Side-chain swaps in a nanobody against a CENP-V/GFA domain protein

The target is a CENP-V/GFA domain-containing protein from Geminigeraceae, possibly just one domain of it: MSSYSCICGKVKVEYSGNPMFVAYCHCVECRKTCAAPYFHGSGFPKDNVKIVNGESTGSFAAKQMPRHFCKDCGTYVYGNAGEFYVLPCGLMDKPPAAQFHIWTSEKAIPVLPEDGLPRFEQGPK

The starting nanobody, numbered sequentially rather than by an antibody scheme: QVQLVESGGGLVQAGDSLRLSCAASGRTSHILVMGWFRQAPGKERERVASIITGIDEPDYADSVKGRFTISRDNAKRTLYLQMNTLKPEDTAVYYCAAVDSGFVMYWGQGTQVTVSS

In silico complex, binder last:
């Protein structure tokens, strides 16, 4: 069992098992959600994730999924895709390595890192 | 918009093998991952094996490593799970699943695998 918390510690996310996918996502929604040039996220089935003090989160509807943040400190803590959650790897002590880049058609940075990972304009074919 | 249909389940004896198939149809481009999950009575659904599309990298739950093999045939849009050396604790409903780049998850209907001792 692994976990992370928001900055103020009120919201904690516990997770287990291996992620279903780990990606660098360059889509505009992820970039704006995180205020970052791209997002390092991991997908976990909902049964492998427990949100502790989830009543301390606010959420907003976004095109891809509702996104949850701590109401007190503003930390983006997870996206709720229904049957799975997208967990921000930047909050983890030991983030899983990304496996590919998706949505590079919307990238903000002109040159992607030379990391050897596959790059997809939208997703794998 | 993606339909997944499992087949190949059944009743077998401990030590036997089975091969599950999952036919994918509909809009199957931009799938990030496909995988097999299972749910035994009274237990939570658990990931058995998954394969990251685009790089065809498999990953397995510890309980099935060395016994189960996930693979795909892109031309047939079919995902396979070869289950060798089956044990009674492998008894479960097995589900095919896929996640697309829009983060939509699709599930098949499930196929029952029963392993008697």
């Amino acid at each position: 069992m692994s976990s992370y918390s928001c900055i103020c510690g009120k919201v904690k996310v516990e997770y287990s098992g291996n992620p279903m996918f780990v990606a660098y996502c360059h889509c505009v929604e992820c970039r704006k959600t995180c205020a970052a040039p791209y997002f390092h996220g991991s997908g976990f089935p909902k049964d492998n994730v427990k949100i502790v003090n989830g009543e301390s989160t606010g959420s907003f509807a976004a095109k891809q999924m509702p996104r949850h943040f701590c109401k007190d400190c503003g930390t983006y803590v997870y996206g709720n895709a229904g049957e799975f959650y997208v967990l921000p790897c930047g909050l983890m002590d030991k983030p899983p390595a990304a496996q590919f880049h998706i949505w590079t058609s919307e990238k903000a940075i002109p040159v992607l890192p030379e990391d050897g990972l596959p790059r997809f304009e939208q997703g794998p074919k | 918009q993606v339909q997944l249909v499992e087949s190949g389940g059944g009743l077998v004896q401990a030590g036997d093998s089975l091969r599950l198939s999952c036919a994918a149809s509909g809009r199957t481009s931009h799938i990030l991952v496909m995988g097999w999950f299972r749910q035994a009575p009274g237990k939570e659904r658990e990931r058995v094996a998954s394969i990251i599309t685009g790089i065809d990298e498999p990953d397995y739950a510890d309980s099935v490593k060395g016994r189960f093999t996930i693979s795909r045939d892109n031309a047939k849009r079919t995902l396979y799970l070869q289950m060798n050396t089956l044990k009674p604790e492998d008894t479960a409903v097995y589900y095919c699943a896929a996640v697309d780049s829009g983060f939509v998850m699709y599930w098949g209907q499930g196929t029952q695998v029963t392993v008697s001792s």

Nothing here is measured in a lab: the structures are computed, and each effect is judged from the modelled interface.

1. The first variant is I31L, in the binder's CDR1, where isoleucine only grazes target P124. The substitution is predicted to be neutral for affinity, so the starting design remains the current lead. Leucine grazes the same proline, and with so little contact the difference in branching probably matters little.

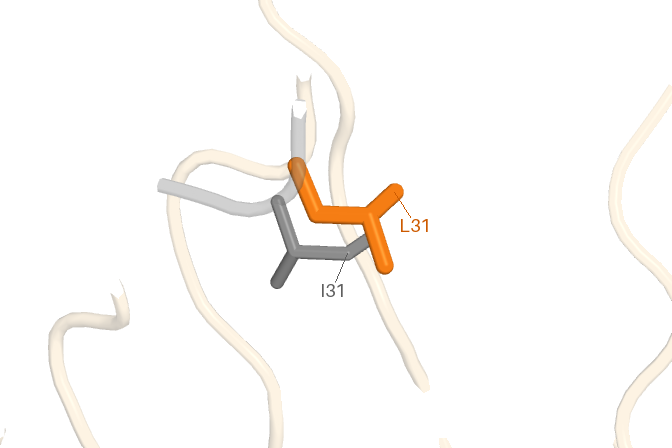
I31L, with the old side chain gray and the new one orange; target residues, blue in these close-ups, are too distant to be drawn here. Dashes in these pictures mark polar contacts in a single prediction; a bond that most other predictions lack is treated as absent in the text.

2. L32K changes the neighbouring CDR1 leucine, which nestles against target F21, F100, I102 and P124. This variant is a much weaker predicted hit than the current lead. The model cannot place it reliably, so there are no new contacts to read. A charge among these nonpolar residues would likely give up water without finding a partner.

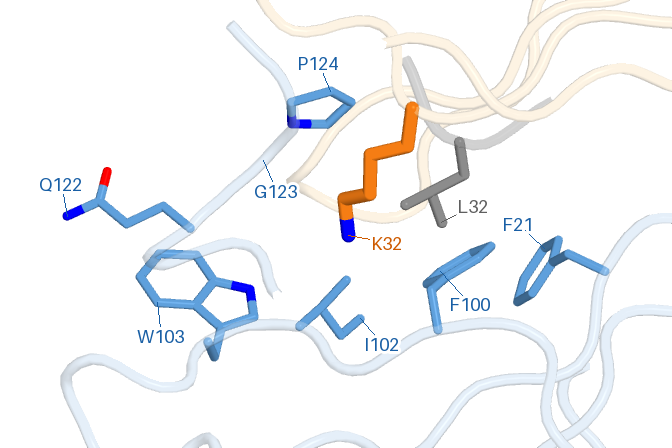
L32K beside target F21, F100, I102 and P124.

3. V99R replaces a CDR3 valine lying against target F21 and F84. Carrying it, the binder is expected to bind far worse than the current lead. No dependable binding geometry emerges. Arginine is plausibly too long and too polar for a space between aromatic rings.

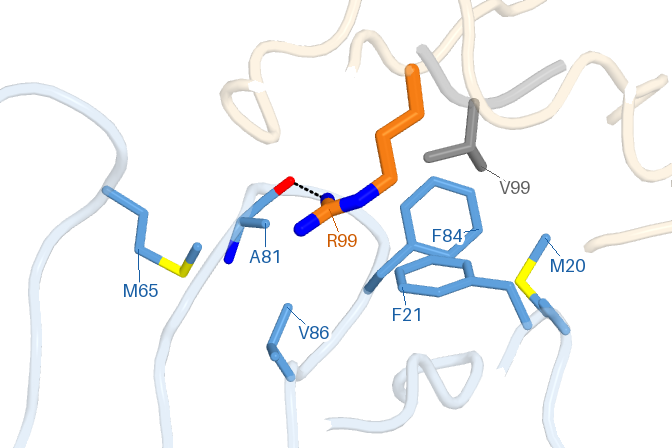
V99R near target M20, F21 and F84.

4. L32V+V33M alters two CDR1 residues: L32, on the target's F21/F100 patch, and V33, on target M20 and F21. The pair reduces predicted affinity and is dropped. V32 touches target F100 and F120, while M33 keeps only M20. Both have left F21, and binder H30 loses its hydrogen bonds to the backbone of target G123 and P124. The loop seems less well seated, though either swap could be responsible.

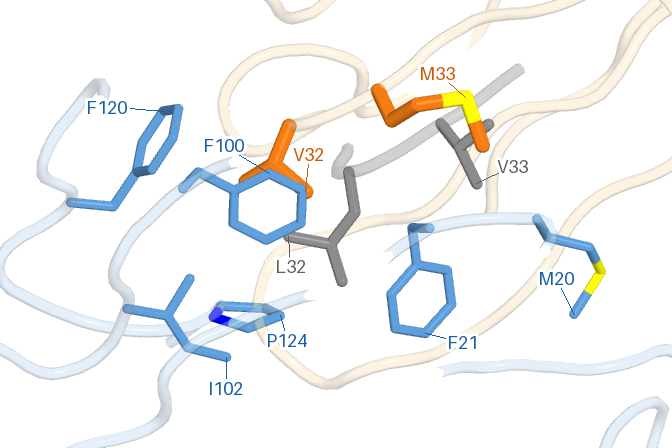
L32V+V33M with target M20, F21, F100 and F120.

5. I31V+L32Y changes the peripheral I31 along with L32, which touches target F21, F100, I102 and P124. The result is a weaker predicted hit than the current lead. V31 stays marginal, and Y32 meets target F100, G123 and P124 but misses F21 and I102. Binder V33 and R47 pick up contacts, yet H30 again loses its bonds to the target backbone. The bulky ring is the likelier cause, although it is not tested alone.

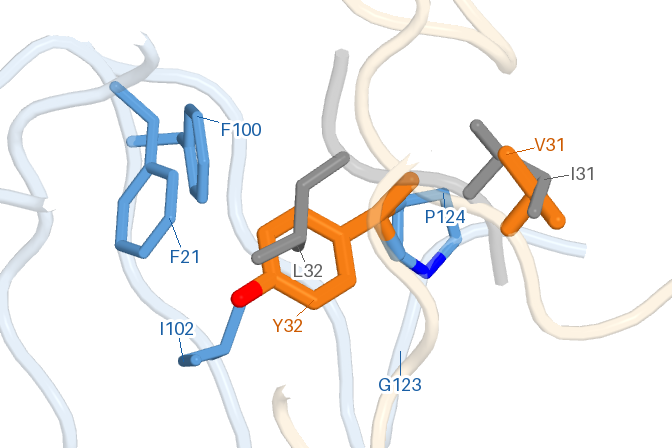
I31V+L32Y near target F21, F100, G123 and P124.

6. F103E replaces the CDR3 phenylalanine that sits in a pocket of target F21, Q64, M65, F84, V86 and I102. With it, the binder is expected to bind worse than the current lead. Its placement becomes uncertain. Glutamate presumably fills this mostly nonpolar pocket poorly, and burying a carboxylate is costly.

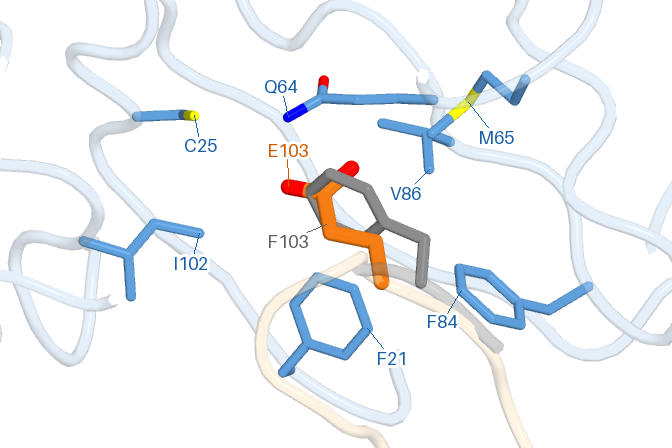
F103E among target F21, Q64, M65, F84 and V86.

7. L32I+F103Y changes both the leucine on the target's F21/F100 patch and the phenylalanine in the pocket. The pair enhances predicted affinity, and this variant becomes the current lead. I32 keeps target F21, F100 and P124, and Y103 keeps F21, Q64, M65, F84 and V86; both let go of I102. Each preserves the size and character of the old residue, but the contacts do not explain the gain or show which swap supplies it.

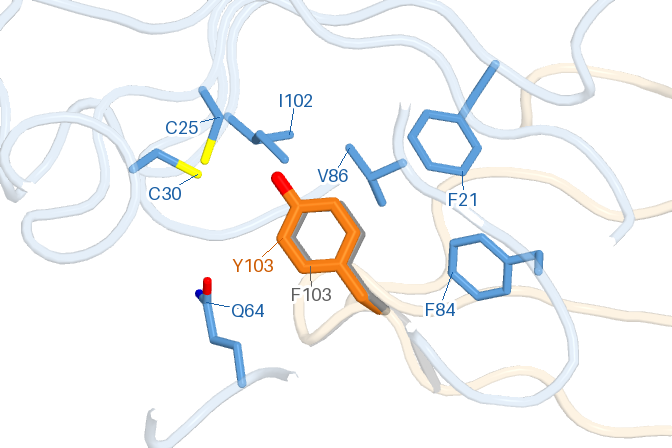
F103Y with target F21, C25, Q64, F84 and V86.

8. H30T+Y103I replaces the pocket tyrosine and the CDR1 histidine, which rests on target Q122 and G123 and hydrogen-bonds to the backbone of G123 and P124. This binder is a far weaker predicted hit than the current lead. T30 merely brushes target P124, and I103 reaches only F21 and F84. The whole binder shifts, forming new hydrogen bonds to target S16 and N48 but losing the one from its S101 to target W103. Two anchors probably weaken together, and their shares cannot be separated.

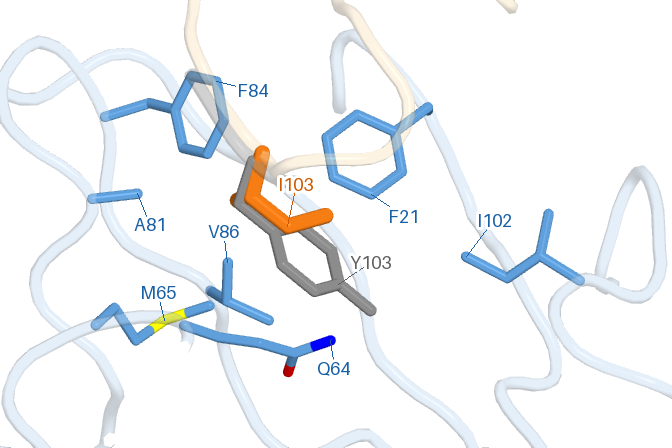
Y103I beside target F21, M65, F84 and V86.

9. V99G removes the CDR3 side chain that, in the current lead, touches target M20 and F84. Carrying it, the binder is predicted to bind far worse. Glycine makes no lasting contact, and binder H30, in another loop, loses its hold on target G123 and P124. Valine may both fill a hydrophobic gap and steady CDR3, whereas glycine leaves a void and adds flexibility.

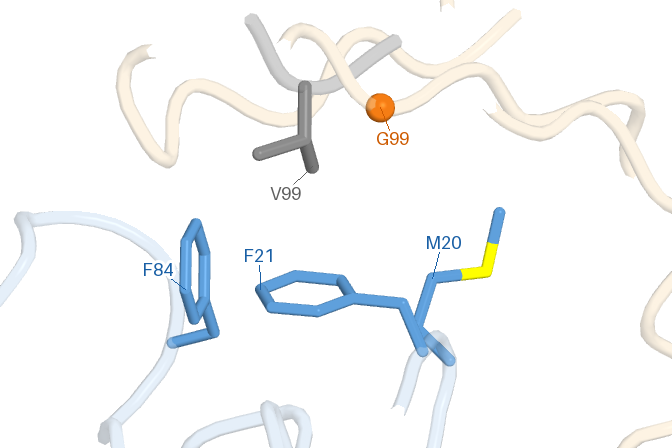
V99G near target M20, F21 and F84.

10. V99I+S101R changes that same valine and a CDR3 serine, which hydrogen-bonds through its backbone to target W103 and also bonds to the backbone of target Q122. The pair lowers predicted affinity and is set aside. I99 adds a contact with target F21, while R101 lies against W103, Q122 and G123 without either of serine's bonds. Binder H30 loses target G123, and I32 loses F21. Crowding by arginine is a reasonable guess, but isoleucine may contribute.

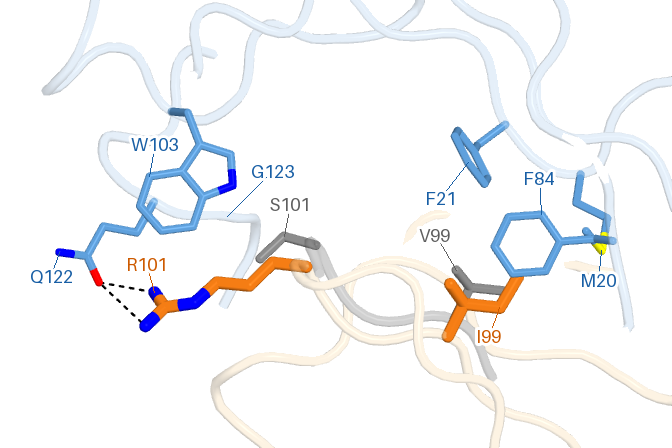
V99I+S101R with target F21, F84, W103 and Q122.

11. G54P sits in CDR2, where glycine is just within reach of target F120 and P124. This variant is a much stronger predicted hit and becomes the current lead, retaining L32I+F103Y. The proline ring rests against target F100, F120 and P124. Elsewhere, binder I55 reaches target Q99, S101 reaches I102, and framework R47 bonds to the backbone of N18. Proline probably fills a shallow nonpolar hollow while stiffening the loop, so less freedom is lost on binding.

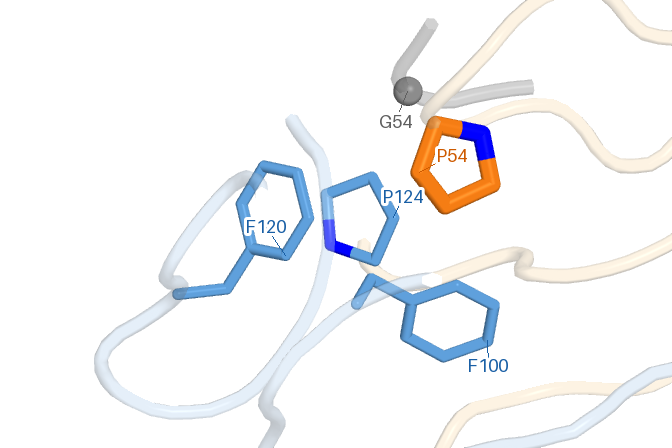
G54P beside target F100, F120 and P124.

12. P54L+S101G replaces that proline, on target F100, F120 and P124, and the serine engaging target I102, W103 and Q122. With both swaps, the binder is expected to bind far worse than the current lead. L54 retains only target F120, and G101 only the backbone bond to W103. Binder H30 and R47 also lose bonds to the target backbone. Both swaps remove contacts and may loosen their loops, so neither can be singled out.

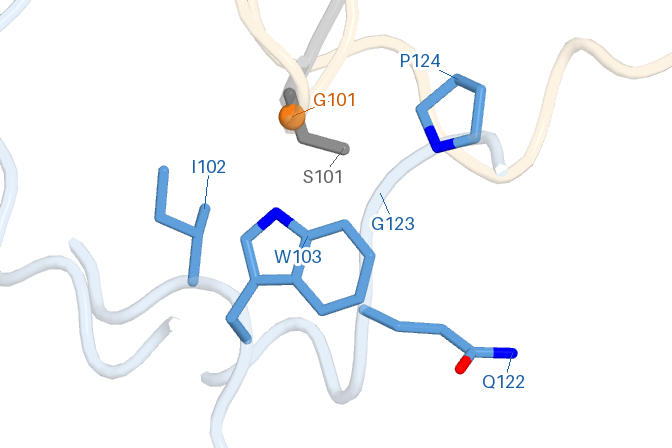
S101G near target I102, W103 and Q122.

13. D59N+Y103L changes a CDR2 aspartate hydrogen-bonded to target N18 and the pocket tyrosine, which now also touches target C25. The pair sharply reduces predicted affinity and is not kept. N59 still touches N18 but without the bond, L103 misses target C25 and V86, and binder H30 loses target G123. As with isoleucine, an aliphatic residue seems to underfill the pocket, though the lost bond may matter too.

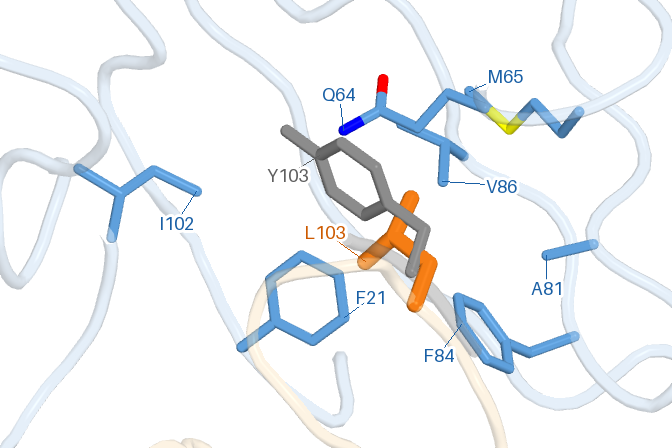
Y103L among target F21, Q64, M65, F84 and V86.

14. S101Y changes only the serine that contacts target I102, W103 and Q122. This binder is a much weaker predicted hit than the current lead. Tyrosine keeps the backbone bond to W103 but loses I102 and the bond to Q122. It leans on target Q122 and G123, while binder H30 loses G123 and P124. The large ring likely competes with the histidine for room, as arginine may have done.

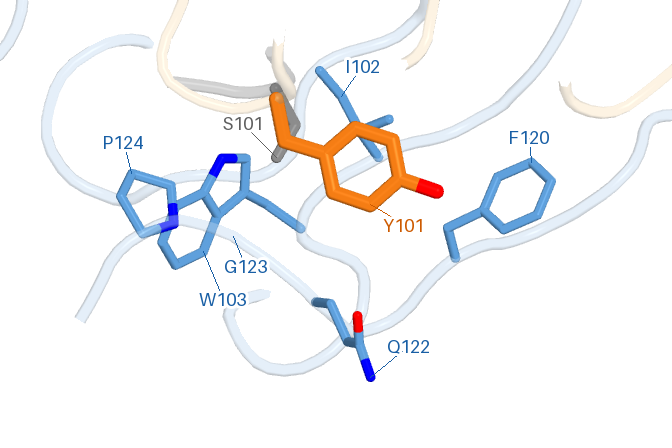
S101Y beside target W103, Q122, G123 and P124.

15. I52V shortens a CDR2 isoleucine lying against target Q99 and F100. Carrying it, the binder is predicted to bind better, and it becomes the current lead. Valine touches the same two residues, so the contacts do not explain the gain; a smaller side chain may simply fit more comfortably.

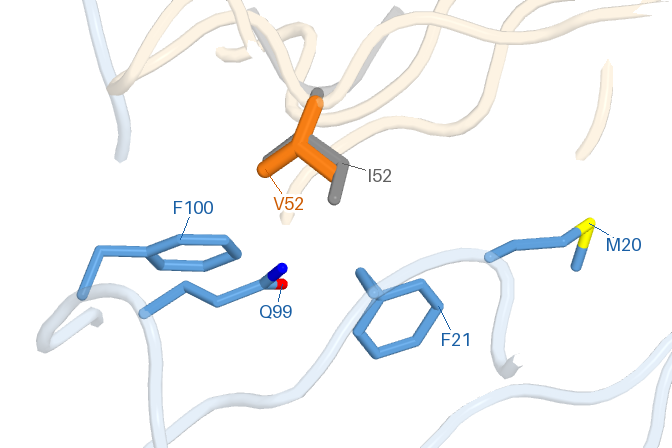
I52V near target F21, Q99 and F100.

The best design overall carries L32I+I52V+G54P+F103Y. Its modelled interface is confident, and it is predicted to bind far better than the start: QVQLVESGGGLVQAGDSLRLSCAASGRTSHIIVMGWFRQAPGKERERVASIVTPIDEPDYADSVKGRFTISRDNAKRTLYLQMNTLKPEDTAVYYCAAVDSGYVMYWGQGTQVTVSS

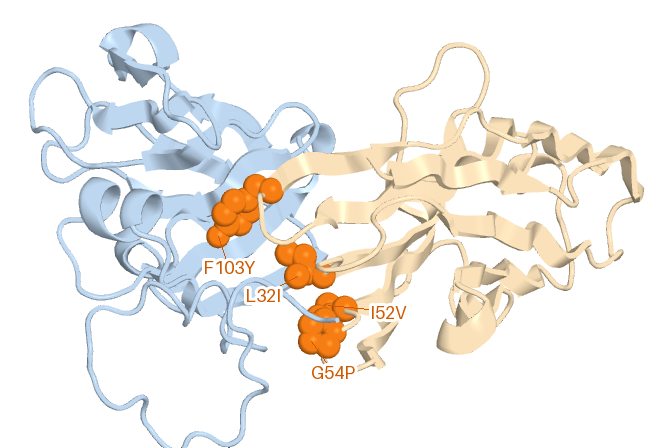
The final complex, with the target pale blue, the binder pale orange and the side chains that differ from the start as orange spheres.

The predictions favor closely fitted nonpolar side chains around target F21, F84 and F100. Binder position 103 suits an aromatic ring, with tyrosine in the best design, and position 99 suits valine against target F84. Position 32 suits isoleucine or leucine bridging target F21 and F100. In CDR2, the preferences are proline at 54, against target F100, F120 and P124, and valine at 52.

Around that core, the predictions favor keeping the hydrogen bonds: binder H30 and the small, polar S101 with the target's Q122–P124 tail, S101 with target W103, and binder D59 with target N18. The evidence for H30 and D59 is less direct, since each changes only in a pair. Binder position 31 tolerates leucine. The swaps to avoid are charges at 32, 99 or 103, glycine at 99 and bulk at 101, and probably also aliphatic residues at 103 and anything that pulls H30 off the target backbone.